# Antibody Fv variants against a helix-hairpin-helix protein

The target was a helix-hairpin-helix domain-containing protein from Verrucomicrobiaceae, possibly one domain of a larger chain. Its site comprised a helical face, the neighboring loops and both terminal segments. All structures and binding changes were computed, and none was measured in the laboratory.

Target sequence: MIVTGESALYHRQPAEQAGPGRIDINFGSQQELESLPGIGPVLAKAIMAARPFSSVEDLVRVRGVGSTQVEKLRPLIKAGRGRRSVDLR

Starting Fv: VH: EVQLVQSGAEVKKPGESLRISCKGSGYTFTLYKTEWVRQMPGKGLEWMGDIFSELGLTNYSPSFQGHVTISADKSISTAYLQWSSLKASDTAMYYCARFPLEGGIGLDYWGQGTLVTVSS VL: DIVMTQTPLSLPVTPGEPASISCKSSQSVTLKDDGDSPITWYLQKPGQSPQLLIYWADIRASGVPDRFSGSGSGTDFTLKISRVEAEDVGVYYCQNFRTHSATFGQGTKLEIK

Co-folded model of the target and the binder:
């Protein structure tokens, strides 16, 4: 929905995953976050609003995400800045 | 054309209440956080807090927790910064700014600022 | 909280010369998985609102001239201007987004001498 040229920031699509990759909690779309076990639409939006995360453990800052849930999610997620086309050069 | 337009300058006395506003246009307001930044006369920028209006989620700097209230009315794409009891030390320029939730880290568009003067 | 310390606080520069501004954090702000740092730089020109220059430590915002560059990791970050122009005067701020508190450095005033 974001119109190109309206933001001073670089807007990227989440990186394409080649097979079972980890979802970046700092960059992944709402729909990608909703694919995670126990993450519904409200919680996915709450995760996005709490960005950025310094690590996957930092997800505990989000109300509704506990340390037990973070451990279940750990193999499925990472905390980075996503992938940009300029980064592929 | 993304714009954040803030309410006009205010002259107040200590102990009075005040609510200032920041209206976003040219973008989907509920897809962004709105952040408030204080700049005291001759001083640097201080982050005060933010709101994600879609869920009503707020965060406050510890320096401002309990002193100000951040709110929003998403039906009119407007965020608010509010004091129940102003102090002379609240004299400052107050900016709102937009934070994108996808792809970036930074305040990409800023309001023009609202000057608040609190004096006896 | 993470404290951001900028040096110098005042930076007089001859036009056409390079400038370098340091921003140091009290603890590492680099993300564990990708080594990226949520450090953002702004310029506030006299009488204006701040404007975004650099985000993610080293990415220029749209419309920012390529004489501006950012670098750094861990606790040490640098904004460089390869050739200072008169329009570059103002106060430069770094900002850390790592702890969701969005802490600013105290600012560096760049002036033409």
């Amino acid at each position: 929905m974001i119109v190109t040229g309206e933001s001073a920031l670089y807007h990227r699509q989440p990186a394409e995953q080649a097979g079972p990759g980890r979802i970046d909690i700092n960059f992944g779309s709402q729909q990608e976050l909703e694919s995670l076990p126990g993450i519904g639409p409200v919680l996915a939006k709450a995760i996005m609003a709490a960005r950025p995360f310094s690590s996957v453990e930092d997800l505990v800052r989000v109300r509704g995400v506990g340390s037990t849930q973070v451990e279940k999610l750990r193999p499925l997620i990472k905390a980075g800045r996503g992938r940009r086309s300029v980064d592929l050069r | 054309e993304v714009q954040l337009v803030q309410s006009g300058a205010e002259v107040k006395k200590p102990g009075e209440s005040l609510r200032i506003s920041c209206k976003g246009s040219g973008y989907t307001f509920t897809l962004y956080k709105t952040e408030w930044v204080r700049q005291m006369p001759g001083k640097g920028l201080e982050w005060m807090g933010d709101i994600f209006s879609e869920l009503g989620l707020t965060n406050y700097s510890p320096s401002f927790q309990g002193h100000v209230t951040i709110s929003a009315d998403k039906s009119i794409s407007t965020a608010y910064l509010q004091w129940s009891s102003l102090k002379a030390s609240d004299t400052a320029m107050y900016y709102c700014a937009r934070f994108p939730l996808e792809g970036g880290i930074g305040l990409d568009y800023w309001g023009q600022g609202t000057l608040v003067t609190v004096s006896s | 909280d993470i404290v951001m310390t900028q040096t110098p606080l005042s930076l007089p520069v001859t036009p056409g010369e390079p400038a370098s501004i340091s921003c140091k954090s009290s603890q590492s702000v680099t993300l564990k998985d990708d080594g990226d740092s949520p450090i953002t730089w702004y310029l506030q020109k006299p009488g204006q609102s701040p404007q975004l220059l650099i985000y993610w430590a080293d990415i220029r915002a749209s419309g920012v001239p390529d004489r501006f560059s950012g670098s750094g990791s861990g606790t040490d970050f640098t904004l460089k201007i390869s050739r200072v122009e008169a329009e570059d005067v103002g106060v430069y701020y770094c900002q850390n987004f790592r702890t969701h508190s969005a802490t600013f450095g105290q600012g560096t005033k760049l002036e033409i001498k």

Numbering is sequential along each chain. Antibody residues are marked heavy or light, and their contact partners belong to the target.

In the starting model, the heavy chain covered target Lys45 to Ala49, light CDR-L1 reached target Ser54 and Lys78 to Arg81, and both chains met the N-terminal segment. Each variant was built from and compared with the reference, the best design up to that point.

## 1. Light Leu31Tyr, Lys32Ser, Asp33Ser and Arg98Val

Light Leu31Tyr, Lys32Ser, Asp33Ser and Arg98Val were examined together, and predicted binding was diminished. The three original CDR-L1 residues had contacted target Ser54, Ser55 and Lys78 to Gly80, while light Arg98 in CDR-L3 lay against Ser54. The variant could not be placed reliably, and no single edit could be blamed.

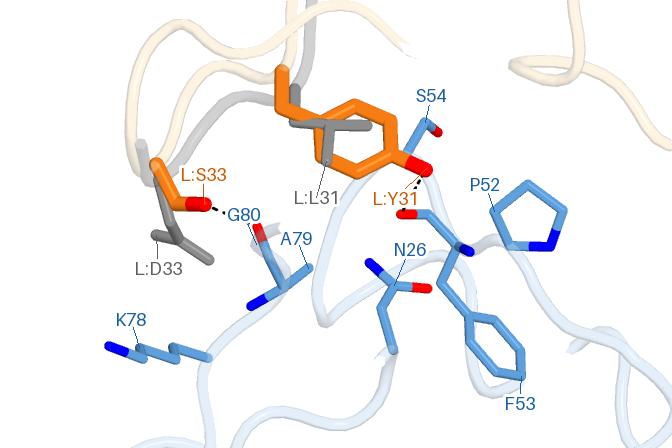
Light Leu31Tyr and Asp33Ser near target Ser54, Lys78 and Gly80, with old side chains gray, new ones orange and target residues blue. Each close-up shows one of several predicted models, with close polar atoms joined by dashes; the text goes by what most predictions agree on, which may be fewer bonds.

## 2. Light Leu31Tyr

For the light Leu31Tyr variant, the interface was predicted to bind worse. The leucine had rested against target Ser54 and Gly80, whereas tyrosine gave no dependable binding geometry. Its longer, rigid ring may not have fitted between these loops.

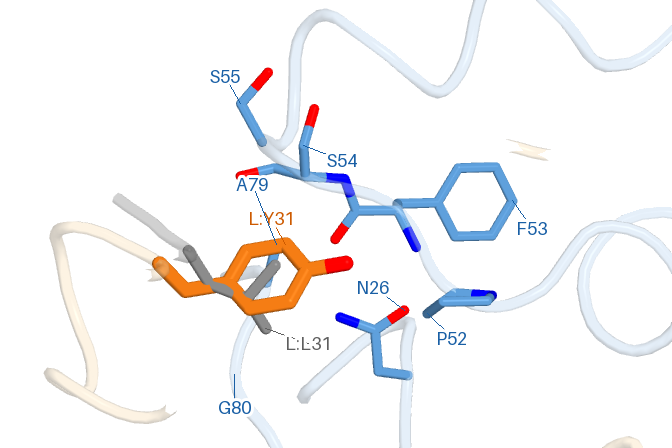
Light Leu31Tyr, laid onto the earlier design's pose, near target Ser54 and Gly80.

## 3. Light Arg98Met

Taken alone, light Arg98Met was predicted to bind more tightly and became the reference. Methionine kept the contact with target Ser54 while shedding a positive charge. Elsewhere, heavy Lys33 gained a hydrogen bond to the backbone of target Arg51, and light His100 lost one to Arg61. These small changes did not clearly explain the gain.

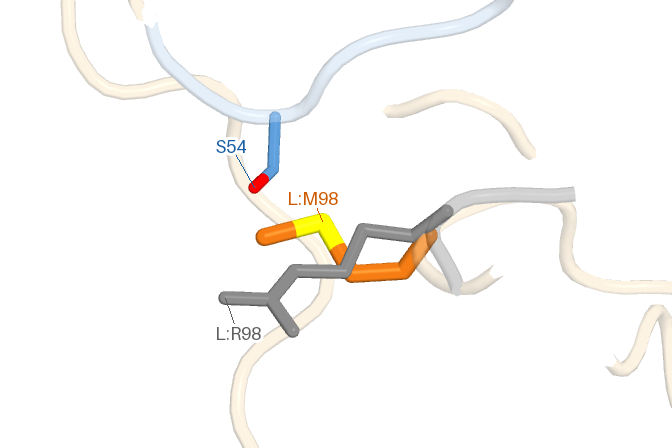
Light Arg98Met beside target Ser54.

## 4. Heavy Leu31Ile, Glu54Asp, Leu101Phe and Gly103Ser

With heavy Leu31Ile, Glu54Asp, Leu101Phe and Gly103Ser, computed binding went down. Heavy Asp54 kept the salt bridge to target Lys45, and heavy Phe101 kept the leucine's contacts with Met48, Ala49 and Arg51. Heavy positions 31 and 103 contributed little contact before or after, leaving the loss unexplained.

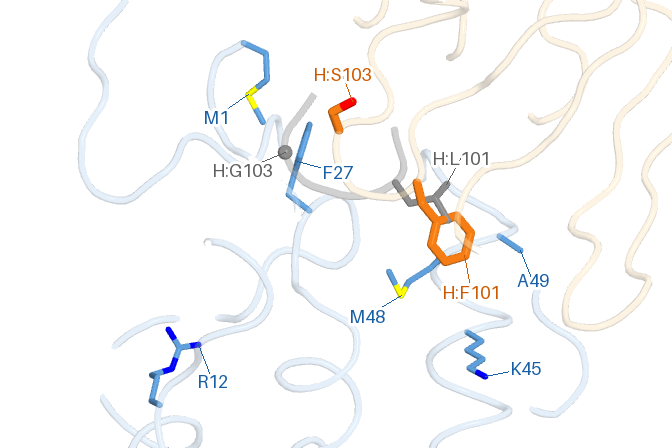
Heavy Leu101Phe and Gly103Ser near target Phe27, Met48 and Ala49.

## 5. Heavy Lys33Phe

The assessment of heavy Lys33Phe was a large loss in predicted affinity. This CDR-H1 lysine had touched target Ala49 and hydrogen-bonded to the backbone of Ala49 and Arg51. With phenylalanine, the complex could not be modelled with confidence. A ring cannot donate those bonds and probably left backbone carbonyls without a partner.

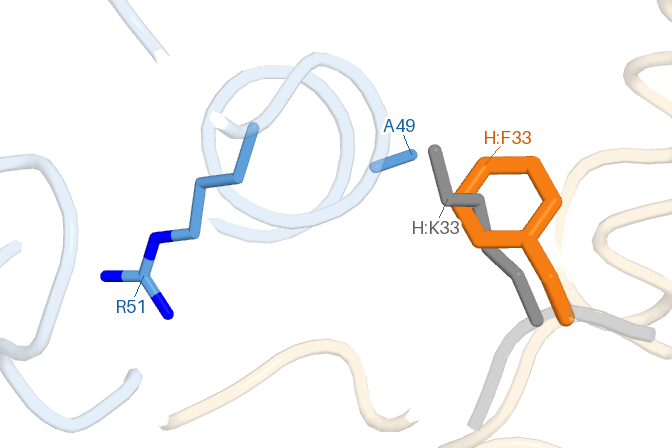
Heavy Lys33Phe beside target Ala49 and Arg51.

## 6. Heavy Leu55Trp and Gly103Thr, light Asp36Phe and Trp56Tyr

In the variant carrying heavy Leu55Trp and Gly103Thr with light Asp36Phe and Trp56Tyr, modelled binding was far weaker than in the reference. Heavy Leu55 had lain against target Lys45 and Ala46, while light Asp36 and Trp56 held Arg81. No reliable arrangement emerged. Added bulk at the helix and removal of the aspartate's salt bridge were both plausible causes.

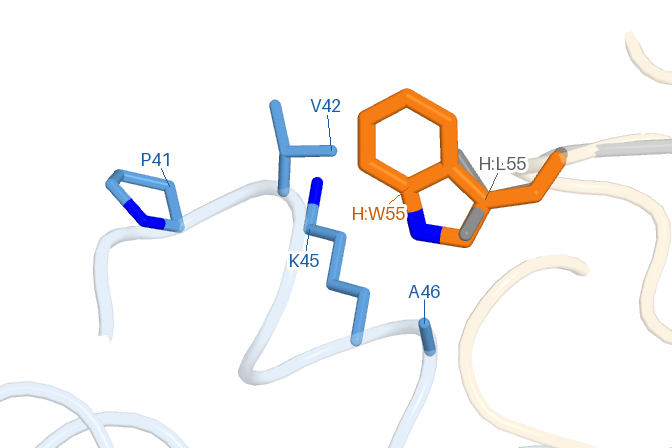
Heavy Leu55Trp near target Val42, Lys45 and Ala46.

## 7. Heavy Glu102Arg

Heavy Glu102Arg was examined next. Predicted binding was enhanced, and the edit was carried forward. In the reference, this CDR-H3 glutamate had touched only target Met1. Arginine formed a salt bridge with Glu32, hydrogen-bonded to the Phe27 backbone and lay along Gly28 and Ser29. Its reach and charge apparently suited this patch, although heavy Lys33 lost its bond to target Arg51.

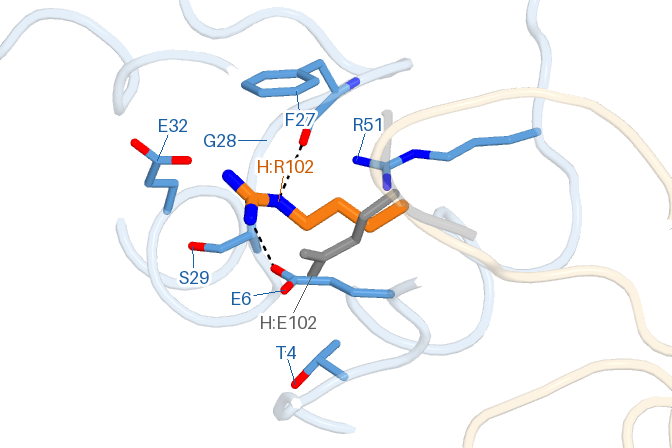
Heavy Glu102Arg near target Phe27, Gly28, Ser29 and Glu32.

## 8. Heavy Tyr32Phe

For heavy Tyr32Phe, the interface was predicted to bind about as well as before, and the reference stood. The CDR-H1 ring stayed against target Gly5 and added contact with Glu6, while heavy Ile105 gained a backbone hydrogen bond to Tyr10. The hydroxyl appeared dispensable in this design.

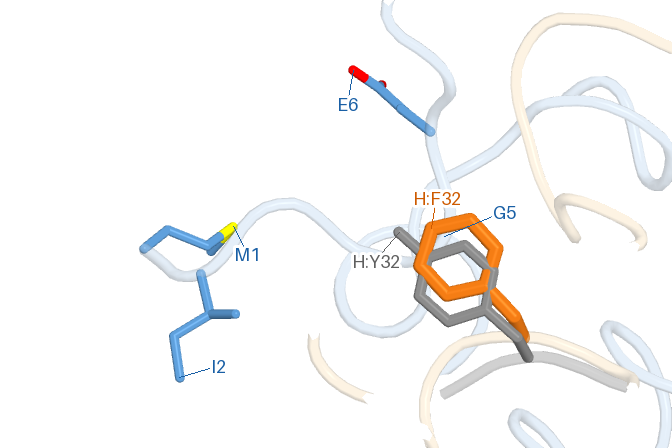
Heavy Tyr32Phe beside target Gly5 and Glu6.

## 9. Heavy Arg98Val, light Asp34Arg, Ser62Thr and Phe97Ile

Taken together, heavy Arg98Val and light Asp34Arg, Ser62Thr and Phe97Ile were predicted to bind far less tightly. Light Asp34 had paired with target Lys78 and light Phe97 had covered Pro52, while the other two residues only grazed the N-terminal segment. The variant's placement was uncertain. An arginine facing the basic C-terminal segment may have been repelled, but that edit was not isolated.

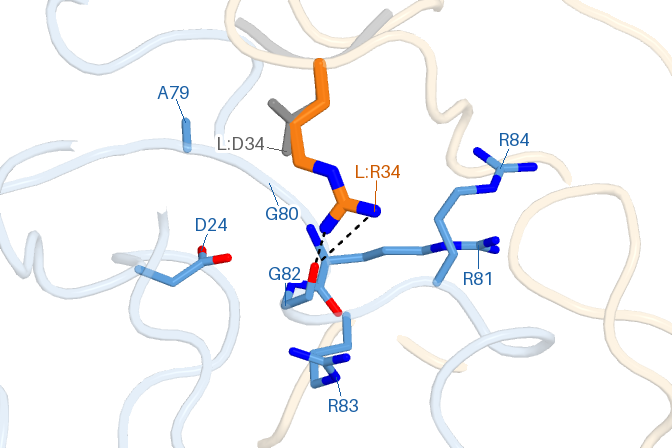
Light Asp34Arg near target Asp24, Gly80, Arg81 and Arg83.

## 10. Heavy Phe52Tyr and Arg102Leu, light Asp58Leu and Arg60Leu

With heavy Phe52Tyr and Arg102Leu plus light Asp58Leu and Arg60Leu, computed binding fell. Heavy Tyr52 still met target Lys45 and Ala49, and light position 60 remained out of contact. Heavy Leu102, however, exchanged the arginine's polar network for contact with Met48, and light Leu58 lost the salt bridge to Arg81. Either missing charge pair could have contributed.

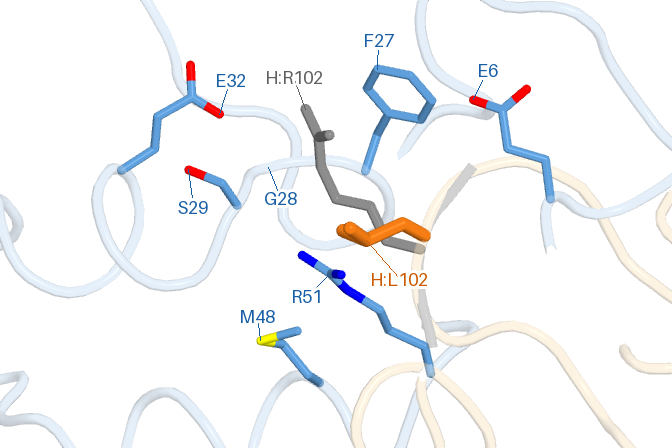
Heavy Arg102Leu near target Phe27, Glu32 and Met48.

## 11. Light Trp56Gln

The assessment of light Trp56Gln was a loss in predicted affinity. Glutamine in CDR-L2 still touched target Arg81, but the backbone hydrogen bond to it disappeared. Despite new contacts elsewhere, light Lys32 also released target Ser54 and Ser55, and heavy Ile105 left Pro52. The broad indole had probably supported the arginine and steadied neighboring loops.

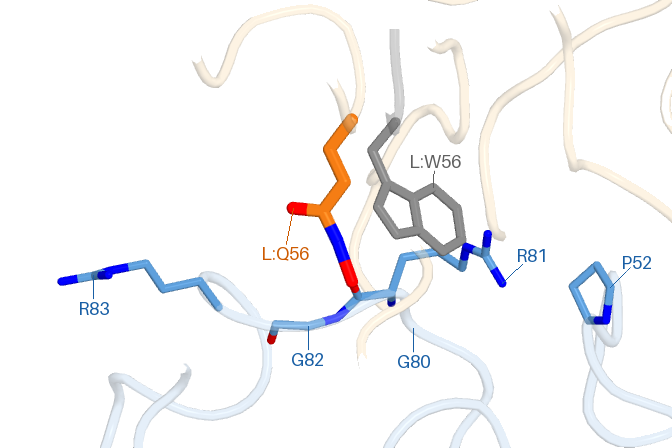
Light Trp56Gln near target Pro52 and Arg81.

## 12. Heavy Glu54Asn

In the heavy Glu54Asn variant, modelled binding was about as strong as in the reference, which was retained. The CDR-H2 salt bridge to target Lys45 gave way to a marginal contact, while heavy Pro100 and Asp108 gained contacts with Glu6 and Ser7. The bridge either contributed little or was compensated.

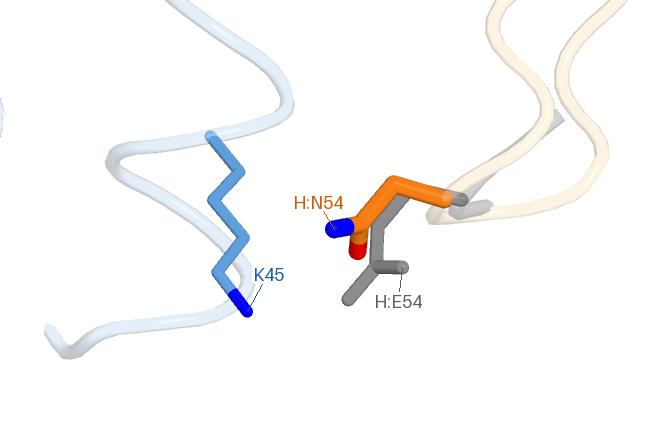
Heavy Glu54Asn beside target Lys45.

## 13. Heavy Leu101Tyr, Arg102Ser and Gly106Asn, light Phe97Lys

Heavy Leu101Tyr, Arg102Ser and Gly106Asn were examined with light Phe97Lys, and predicted binding was greatly diminished. Heavy Tyr101 kept target Met48 but lost Ala49 and Arg51, heavy Ser102 lost the Glu32 salt bridge, and light Lys97 scarcely reached Pro52. Heavy position 106 remained out of contact. The Fv shifted, probably because several anchors weakened at once.

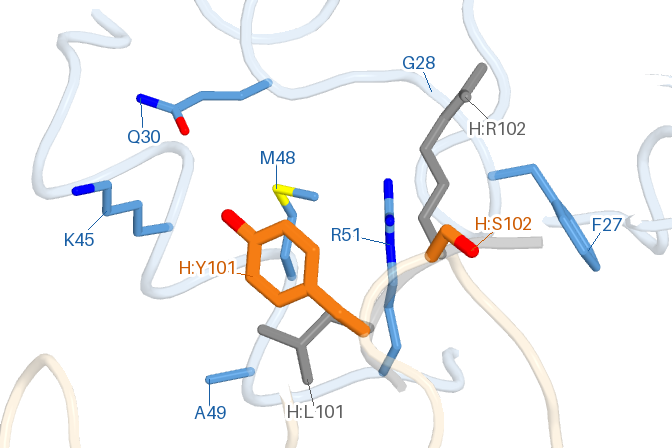
Heavy Arg102Ser and Leu101Tyr near target Phe27, Met48, Ala49 and Arg51.

## 14. Heavy Ile105Phe, light Tyr55Phe, Thr99Pro and His100Phe

For heavy Ile105Phe with light Tyr55Phe, Thr99Pro and His100Phe, the interface was predicted to bind better, and all four edits entered the reference. Heavy Phe105 covered target Arg51 as well as Pro52. Light Phe55, in the framework, settled against Leu9 and Tyr10, and light Phe100 against Arg61, where both predecessors had made only glancing contact. Light position 99 had no steady contact before or after. Broader nonpolar contact was a plausible explanation, though no edit could be credited individually.

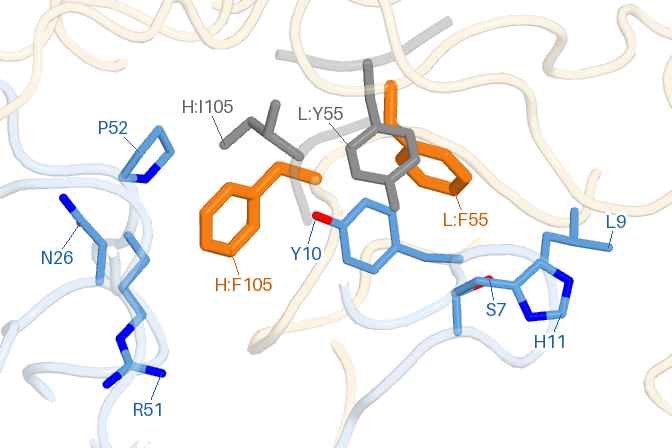
Light Tyr55Phe and heavy Ile105Phe near target Leu9, Tyr10, Arg51 and Pro52.

## 15. Heavy Phe99Asp

Taken alone, heavy Phe99Asp was predicted to bind far less tightly. The phenylalanine had only brushed target Arg51 and Pro52, and aspartate made no stable contact. Farther away, heavy Leu57 lost target Ala46, and light Asp33 lost Lys78 and Ala79. So large an effect from so little direct contact suggested that the ring supported the shape of CDR-H3.

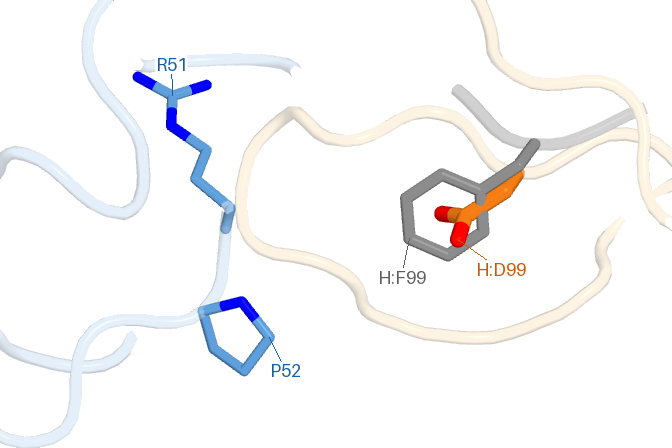
Heavy Phe99Asp near target Arg51 and Pro52.

## 16. Heavy Gly103Glu

With heavy Gly103Glu, computed binding declined. Glycine had hardly reached target Tyr10, whereas glutamate contacted Tyr10 and Phe27 and made a backbone hydrogen bond to Tyr10. However, heavy Tyr32 lost its Gly5 contact and Glu6 hydrogen bond, and heavy Pro100 left Ser7. The added side chain may have displaced the target's N-terminal segment.

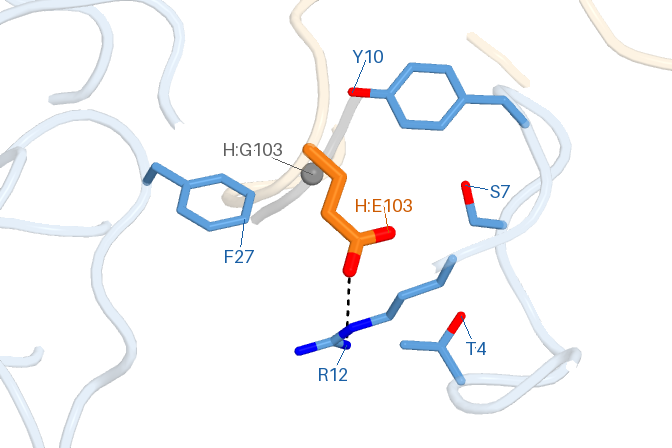
Heavy Gly103Glu near target Ser7, Tyr10 and Phe27.

## 17. Light Met98Arg

The assessment of light Met98Arg was no real difference in predicted affinity, and methionine was kept. The restored arginine lost contact with target Ser54 and approached the like-charged Arg61, while light Pro99 gained contacts with Ala50, Pro52 and Phe53. The advantage of methionine in variant 3 therefore seemed to depend on its surroundings, which now included two altered CDR-L3 neighbors.

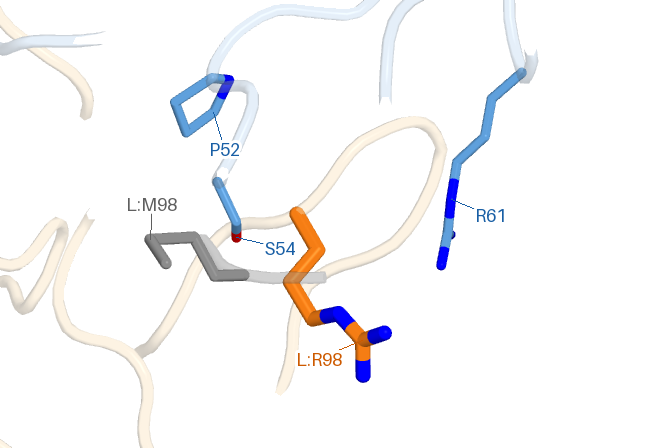
Light Met98Arg near target Pro52, Ser54 and Arg61.

## 18. Heavy Leu31Asp

In the heavy Leu31Asp variant, modelled binding was weaker than in the reference. This CDR-H1 leucine had come to rest against target Val3. Aspartate lost that contact, and neighboring heavy Tyr32 lost Gly5 and Glu6. A short, charged side chain probably could not hold this nonpolar part of the N-terminal segment.

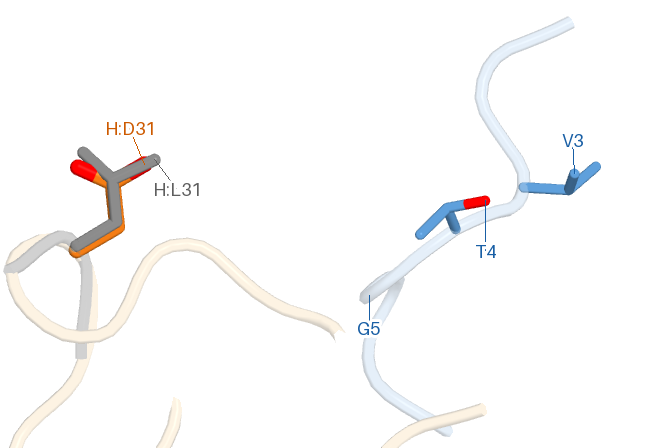
Heavy Leu31Asp near target Val3, Thr4 and Gly5.

## Final design and target preferences

The best design was variant 14, carrying heavy Glu102Arg and Ile105Phe with light Tyr55Phe, Arg98Met, Thr99Pro and His100Phe. It was predicted to bind far better than the starting Fv, with a confidently modelled interface.

Final Fv: VH: EVQLVQSGAEVKKPGESLRISCKGSGYTFTLYKTEWVRQMPGKGLEWMGDIFSELGLTNYSPSFQGHVTISADKSISTAYLQWSSLKASDTAMYYCARFPLRGGFGLDYWGQGTLVTVSS VL: DIVMTQTPLSLPVTPGEPASISCKSSQSVTLKDDGDSPITWYLQKPGQSPQLLIFWADIRASGVPDRFSGSGSGTDFTLKISRVEAEDVGVYYCQNFMPFSATFGQGTKLEIK

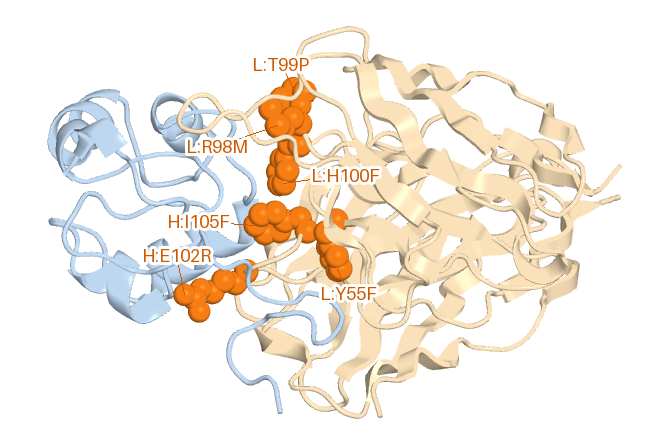
The whole final complex, with the target pale blue, the binder pale orange and side chains that differ from the start as orange spheres.

On the heavy chain, the predictions favored a long cation at position 102, where arginine ultimately paired with target Glu6 and Glu32, and a hydrogen-bond donor, Lys33, at the Ala49 backbone. Nonpolar heavy Phe52, Leu55, Leu57 and Leu101 covered the target helix. Single edits supported keeping heavy Leu31 against target Val3, the ring of heavy Phe99 and the compact heavy Gly103.

On the light chain, the predictions favored Leu31 near target Gly80 and the large Trp56 ring against Arg81, with aspartates lining the basic C-terminal segment. Phenylalanines at heavy 105 and light 55 and 100 were favored as a group, covering target Pro52, Leu9, Tyr10 and Arg61. Heavy positions 32 and 54 and light position 98 tolerated some change.

The predictions argued against aromatic rings at heavy 33 or light 31, acidic side chains at heavy 31, 99, 102 or 103, and replacing the indole at light 56 with a smaller polar group.